Interface changes in a nanobody designed against a CBS-domain protein

The target is a putative signal transduction protein with CBS domains, from Gammaproteobacteria.

Target sequence: MDKPISLLMNKHITTVDINDTIDQVEKIMDSHKSTCALVIGSDQSCFGVISYPDIVHFHERGKNPKTERAWELCTHKVIEVSPETSASETAKLMLKHKINHIVITENKIIKGIVSSIDFVGEYLKQNV

Starting nanobody, numbered sequentially along the chain: QVQLVESGGGLVQPGGSLRLSCVASGFTISDDPDAAMGWFRQAPGKEREGLSRIDSDEEGTTSYSDSVKGRFTISRDNAKNTVYLQMNSLKPEDTAVYYCARIAPDPGTGRNGFYWGQGTQVTVSS

Modelled complex:
């Protein structure tokens, strides 16, 4: 049966500042074992999302990770859903908007983040 | 023809305030709900840093870097096609050229594209 996205989401939200260097972003993502980081300010407002594919693309361009900053690399448009939104609806939004991450908020407070790979993991748990 | 013109810079004493304006022409700030406007600065000998953004949609969600939280406030006036940065409790470290930018996703990649203004100088000296 379809679940609320709150049951799939990662409640440990990896965050970085808009002015963190890409080198710092990579270290933070590695230490948290995260495939993405939410680019935010101190009031938890969201500037964008940096995903592992973004990091790969960054290195393919030969840019310097010690001088480029999170605000330059991130995908700035962030789609938000409520914790009660179904996993199926969340996945449909990812496909519709061609995005790989969705942020879960309640009353403008960030509750978690989900990636497309989290759905693969959930599928395997249910079918194996 | 897309232009961003910053104004309101100048010399101010530590602890003072300034309000920067960024007038947009060649586009309407509110026309693209996927875009945003931002404020950035570059001090002599340093890399450009991001300070704040305001989304171009009706909600106008704002975001701030840690370095300016609680001191700077971004706002916009769609009728005047203008974005503002209210800067309070200014410090010598805030001395820089301040830039307004339009931030929009590149349609082909979805990544940020930036269109920069010419900048306005802010000097905070004791």
């Amino acid at each position: 049966m379809d679940k609320p996205i709150s049951l799939l989401m990662n409640k440990h939200i990896t965050t970085v500042d808009i002015n963190d260097t890409i080198d710092q972003v990579e270290k933070i993502m590695d230490s948290h074992k995260s495939t993405c980081a939410l680019v935010i300010g101190s009031d938890q407002s969201c500037f964008g999302v940096i995903s592992y594919p973004d990091i790969v693309h960054f290195h393919e361009r030969g840019k310097n990770p010690k001088t480029e900053r999170a605000w330059e690399l991130c995908t700035h448009k962030v789609i938000e859903v409520s914790p009660e939104t179904s996993a199926s609806e969340t996945a449909k939004l990812m496909l519709k908007h061609k995005i790989n991450h969705i942020v879960i908020t309640e009353n403008k407070i960030i509750k978690g983040i989900v990636s497309s790979i989290d759905f693969v993991g959930e599928y395997l748990k249910q079918n194996v | 023809q897309v232009q961003l013109v910053e104004s309101g810079g100048g010399l101010v004493q530590p602890g003072g305030s300034l309000r920067l304006s960024c007038v947009a022409s060649g586009f309407t700030i509110s026309d693209d709900p996927d875009a945003a406007m931002g404020w950035f600065r570059q001090a002599p000998g340093k890399e450009r840093e991001g300070l704040s953004r305001i989304d171009s949609d009706e909600e106008g969600t704002t975001s701030y870097s840690d370095s300016v939280k609680g001191r700077f406030t971004i706002s916009r006036d769609n009728a005047k096609n203008t974005v503002y940065l209210q800067m309070n409790s200014l410090k010598p470290e805030d001395t820089a050229v301040y830039y307004c930018a339009r931030i929009a996703p590149d349609p082909g990649t979805g990544r940020n594209g930036f269109y920069w203004g010419q900048g306005t100088q802010v000097t905070v000296s004791s």

All structures and binding outcomes here are computed predictions, and none has been measured.

1. Against the starting sequence, our first working design, Asn112→Arg likely loses heavily on binding. In CDR3, Asn112 hydrogen-bonds to the target backbone at Trp71 and Cys74, and both bonds with and rests against target His76. With arginine there is no reliable model of the complex, perhaps because a long, positive side chain cannot fit this close polar network. Asn112 stays.

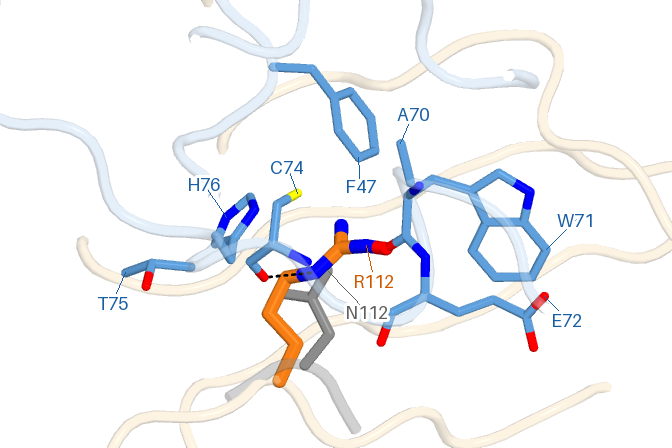
Asn112→Arg, with the old side chain gray, the new one orange, and target residues including Trp71, Cys74 and His76 blue. Each close-up shows one of several predicted models, with close polar atoms joined by dashes; the text counts only contacts that most of the models share.

2. Relative to the working design, Gly110→Leu makes the predicted interaction much weaker. This CDR3 glycine only grazes target Thr75, and the leucine variant cannot be placed with confidence. Leucine may crowd the surface or disturb the loop's shape, so the change is dropped.

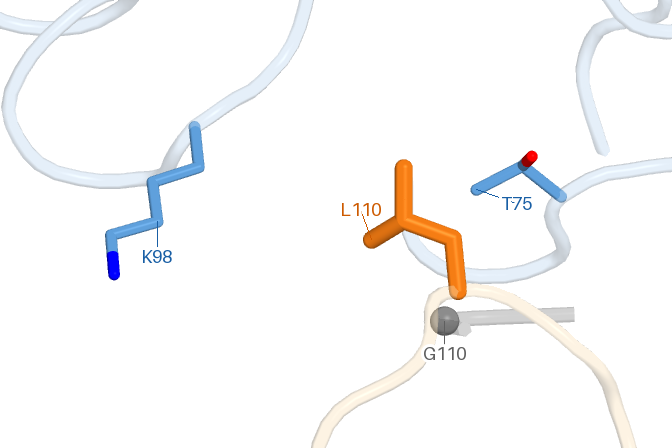
Gly110→Leu, laid onto the earlier design's pose beside target Thr75 and Lys98.

3. With Asp57→Phe and Pro105→Asn together, predicted binding gets worse. Asp57 in CDR2 brushes target Lys77, while Pro105 in CDR3 sits against target His76. The variant has no dependable binding geometry, and neither change can be blamed individually. Both are discarded.

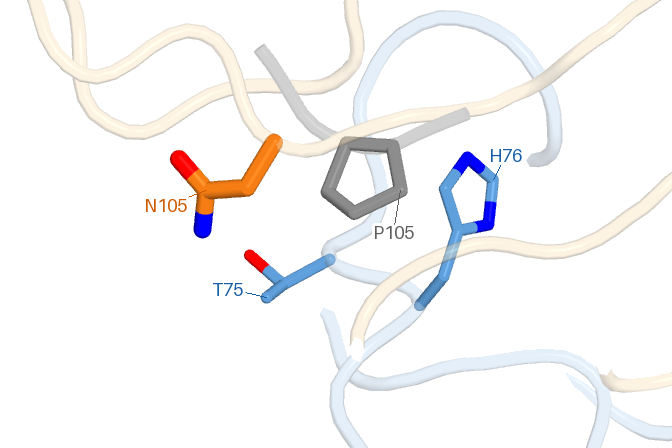
Pro105→Asn near target Thr75 and His76.

4. Arg111→Ile likely loses to the working design by a wide margin. Arg111 in CDR3 forms a salt bridge with target Asp54 and lies against target His57. No convincing complex emerges with isoleucine, whose shorter, branched, nonpolar side chain seems a poor match for that pair. Arginine remains.

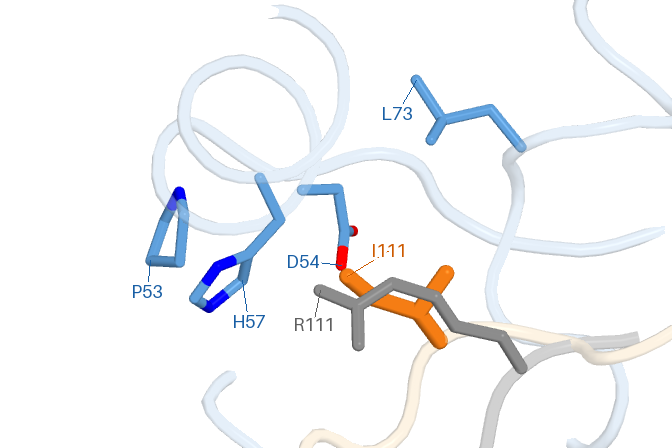
Arg111→Ile with target Pro53, Asp54, His57 and Leu73.

5. Ala35→Gln plus Gly110→Gln makes the modelled interaction neither stronger nor weaker. Position 35 in CDR1 skims target His76 either way, and Gln110 adds only a glancing contact with that histidine to the one with target Thr75. Elsewhere, binder Ser63 loses its hydrogen bond to target Ser45. Glycine thus appears replaceable at 110, at least in this pairing, but neither change is kept.

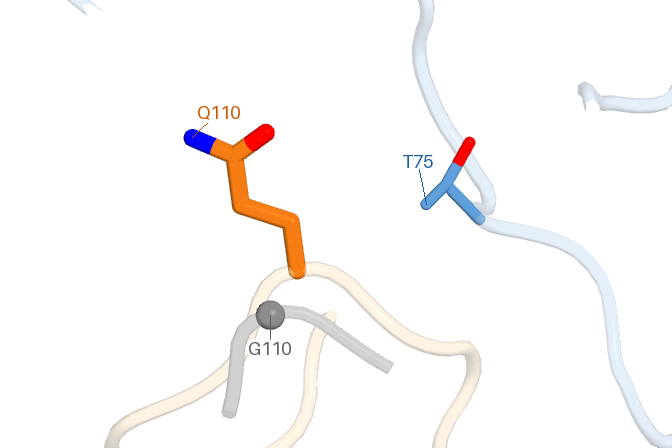
Gly110→Gln beside target Thr75.

6. When it comes to Asp34→His with Thr62→His, predicted binding gets far worse. Asp34 in CDR1 makes a salt bridge to target Lys77 and a backbone hydrogen bond to target His76. Thr62 in CDR2 has a backbone hydrogen bond to target Ser45. The variant's placement is uncertain. Losing the charge pair is a plausible cause, though the two changes are not tested separately. Both are dropped.

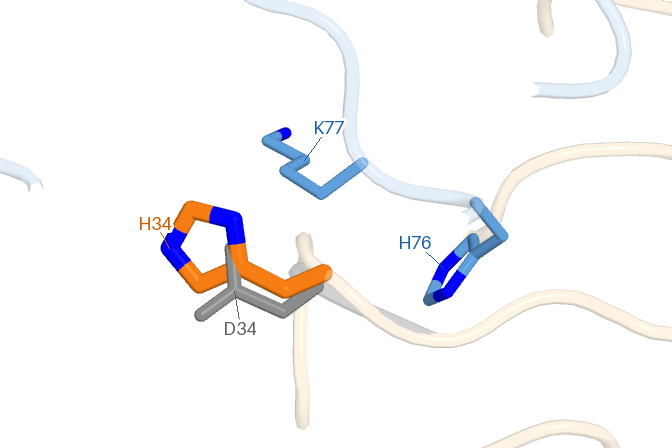
Asp34→His, overlaid on the earlier design's pose with target His76 and Lys77.

7. Against the working design, Ile103→Thr likely loses badly on binding. Ile103 in CDR3 leans on the ring of target Phe47. Threonine is also branched but is smaller and polar, and it yields no trustworthy complex. This suggests that nonpolar bulk matters here, and Ile103 stays.

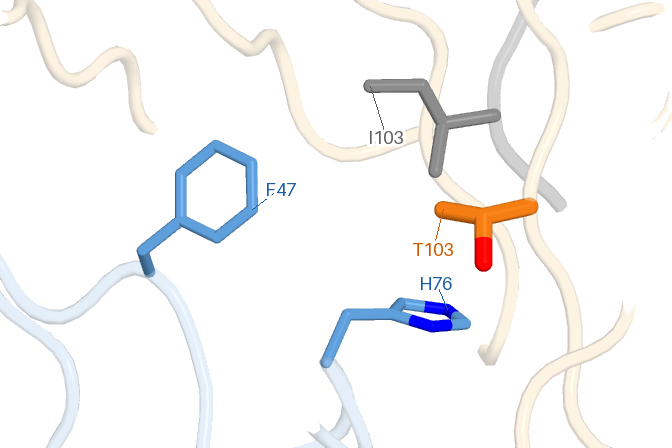
Ile103→Thr with target Phe47 and His76.

8. Asp55→Leu makes the predicted interaction stronger. In CDR2, Asp55 has no consistent partner on the target, whereas leucine settles against target His76. Covering that ring with a nonpolar side chain probably helps. Other contacts shift too: binder Asn112 gains a hydrogen bond to the backbone of target Glu72 but stops packing against His76, and binder Asp34 loses its backbone bond to that histidine. Leu55 enters the working design.

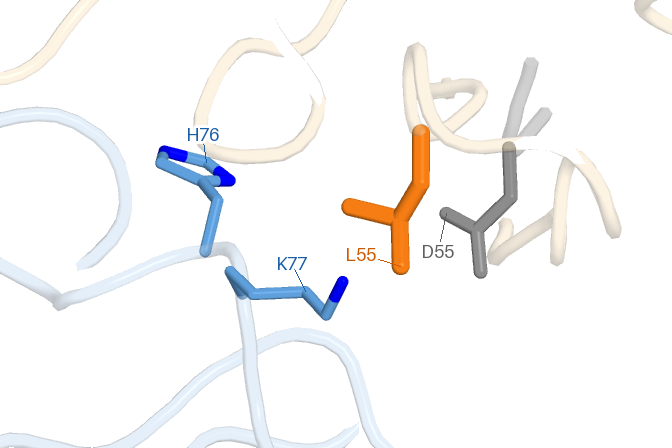
Asp55→Leu near target His76 and Lys77.

9. With Asn112→Asp, computed binding gets better. In the working design, Asn112 hydrogen-bonds to the target backbone at Glu72 and Cys74. Aspartate instead bonds to both the backbone and the side chain of target His76. It is nearly the same size but a stronger hydrogen-bond acceptor, which may suit the NH groups there. Binder Phe114 also comes to rest on His76, and binder Arg111 trades a hydrogen bond to target His57 for the salt bridge with target Asp54. Asp112 is carried forward alongside Leu55.

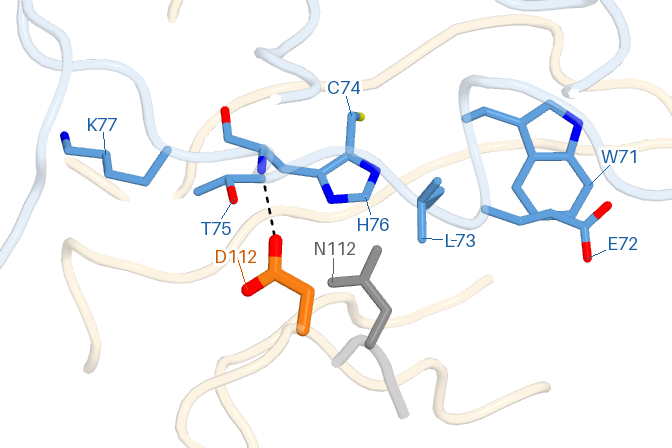
Asn112→Asp beside the target stretch from Trp71 to Lys77.

10. Arg111→Thr likely loses on binding against the updated working design. Threonine nestles against target Asp54 and Leu73, but gives up the salt bridge and the packing on target His57, probably for lack of charge and reach. A new salt bridge between binder Lys69 and target Asp43 apparently does not compensate. Arg111 stays.

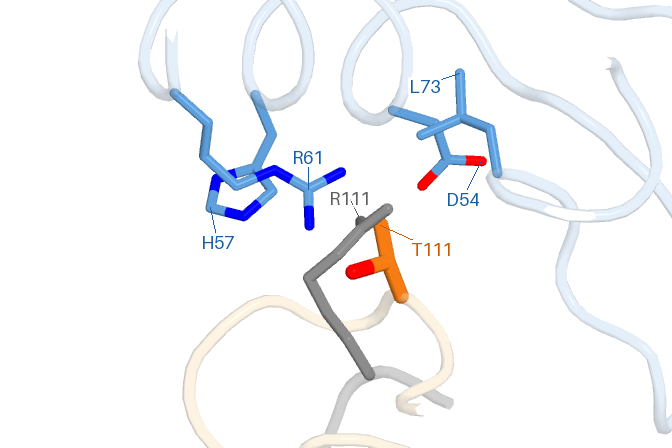
Arg111→Thr with target Asp54, His57, Arg61 and Leu73.

11. Relative to the working design, Ala104→Thr makes the expected interaction weaker. Neither residue keeps a contact with the target from this CDR3 position, so direct contacts do not explain the result. Binder Arg111 does lose its salt bridge to target Asp54, hinting at an effect through the loop. The variant is set aside.

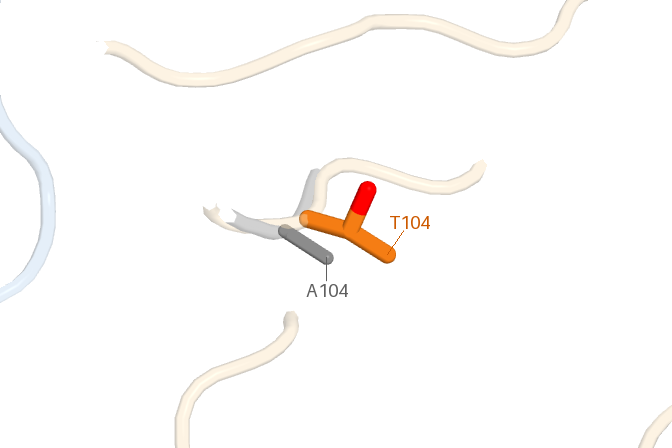
Ala104→Thr, with no target residue close enough to draw.

12. As for Asp112→Arg, predicted binding gets much worse. Aspartate's hydrogen bonds to target His76 give way to a complex that cannot be modelled reliably. Arginine has now fared poorly in place of both asparagine and aspartate, which points to a need for a short hydrogen-bond acceptor. Asp112 remains.

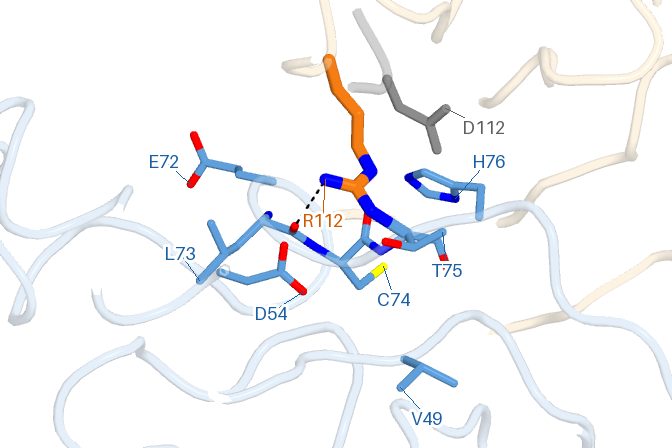
Asp112→Arg among target residues including Glu72, Cys74, Thr75 and His76.

13. Ile29→Leu with Pro33→Asp likely ties with the working design. Both sit in CDR1. Position 29 has no lasting target contact before or after, and position 33 keeps its backbone hydrogen bond to target Lys77. The added negative charge forms no salt bridge with that lysine, which fits the tie. Neither change is adopted.

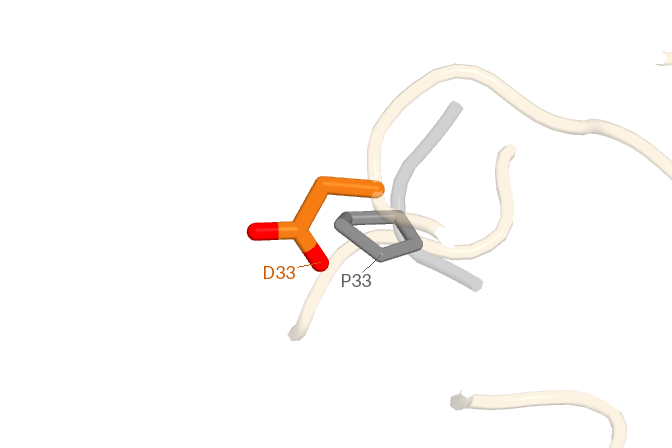
Pro33→Asp, with no target residue within drawing range.

14. Pro105→Tyr makes the predicted interaction neither stronger nor weaker. In the working design, Pro105 no longer holds its original contact with target His76, and the larger tyrosine ring finds no steady partner either. The working design is unchanged.

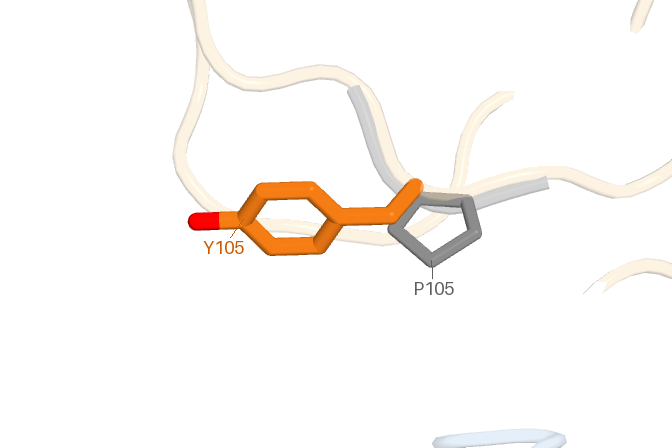
Pro105→Tyr, with no target residue near enough to show.

15. With Arg111→Tyr, modelled binding stays about where it was. Tyrosine cannot form the salt bridge, but it lies against both target Asp54 and His57. Meanwhile binder Asp34 replaces binder Asp57 as the salt-bridge partner of target Lys77, and binder Arg53 loses a hydrogen bond to the backbone of target Phe47. Set beside the isoleucine and threonine results, this suggests that reaching His57 may matter more than carrying a charge. Arg111 is retained.

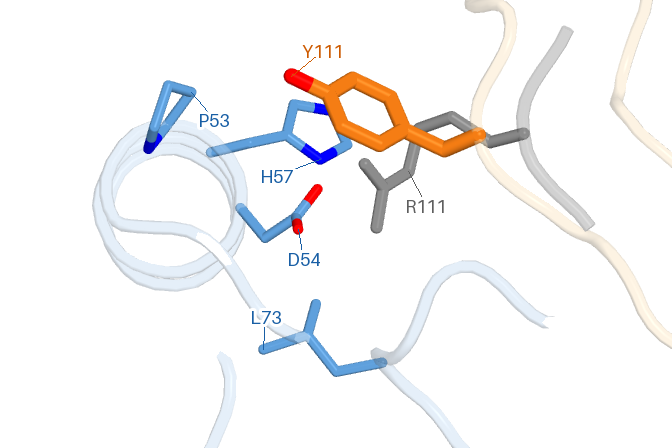
Arg111→Tyr with target Pro53, Asp54, His57 and Leu73.

16. Against the working design, Pro33→Trp plus Phe114→Tyr likely ties on binding. Trp33 exchanges a backbone hydrogen bond to target Lys77 for packing across target Lys77, Ile79 and His97. In CDR3, Tyr114 keeps phenylalanine's contacts with target Trp71 and His76, loses the one with target Glu72, and adds hydrogen bonds to the Trp71 backbone and to His76. Gains and losses may cancel, and neither change is kept.

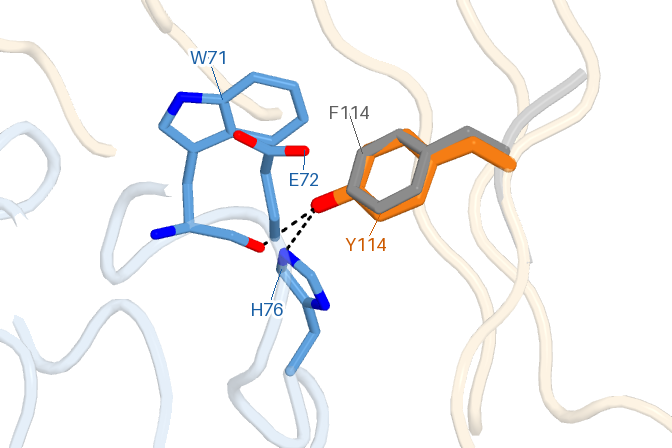
Phe114→Tyr beside target Trp71, Glu72 and His76.

17. Ala104→Thr together with Pro105→Tyr makes the predicted interaction stronger. Neither position has a steady target contact beforehand. Now Thr104 brushes target His76, while Tyr105 spreads over target Thr75, Lys77 and Ile99 and hydrogen-bonds to the backbone of target Lys98. Binder Asp34 regains its backbone bond to His76 and takes over the Lys77 salt bridge from binder Asp57, though binder Phe114 leaves His76. On this same working design, Thr104 alone loses and Tyr105 alone ties, so the benefit belongs to the pair. Threonine may bias the loop so that the ring can reach the target. Both changes are kept.

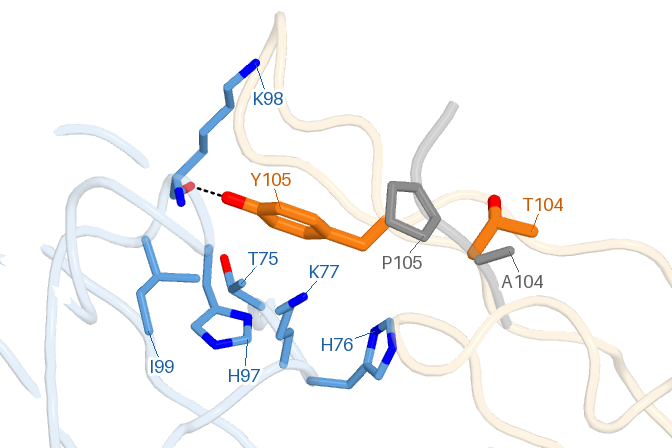
Ala104→Thr and Pro105→Tyr with target residues including Thr75, His76, Lys77, Lys98 and Ile99.

The best design overall carries Asp55→Leu, Ala104→Thr, Pro105→Tyr and Asn112→Asp. It is predicted to bind far better than the starting nanobody, with moderate confidence in the modelled interface.

Final sequence: QVQLVESGGGLVQPGGSLRLSCVASGFTISDDPDAAMGWFRQAPGKEREGLSRILSDEEGTTSYSDSVKGRFTISRDNAKNTVYLQMNSLKPEDTAVYYCARITYDPGTGRDGFYWGQGTQVTVSS

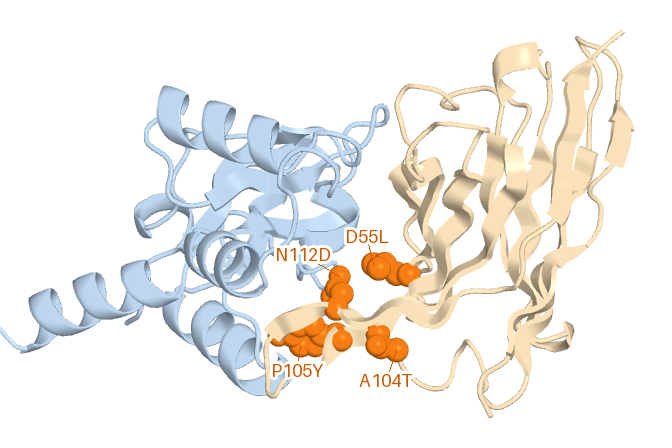
The whole final complex, with the target pale blue, the binder pale orange and the side chains that differ from the start as orange spheres.

For this target, the predictions favor a binder that surrounds His76 and its neighbors. That means a short hydrogen-bond acceptor at binder position 112, preferably aspartate, and nonpolar side chains at 103 and 55, although Leu55's direct contact does not persist in the final model. They also favor Tyr105 paired with Thr104 to reach target Lys98 and Ile99, and a long side chain at 111, arginine or tyrosine, spanning target Asp54 and His57.

Other contacts support the modelled interface but are never tested individually. Binder Asp34 pairs with target Lys77, binder Arg53 engages target Phe47, and the binder's aromatic Phe40, Phe114 and Trp116 gather around target Trp71.

The predictions argue against arginine at 112, isoleucine or threonine at 111, leucine at 110, threonine at 103, and Thr104 without Tyr105. They also disfavor His34 combined with His62, and Phe57 combined with Asn105.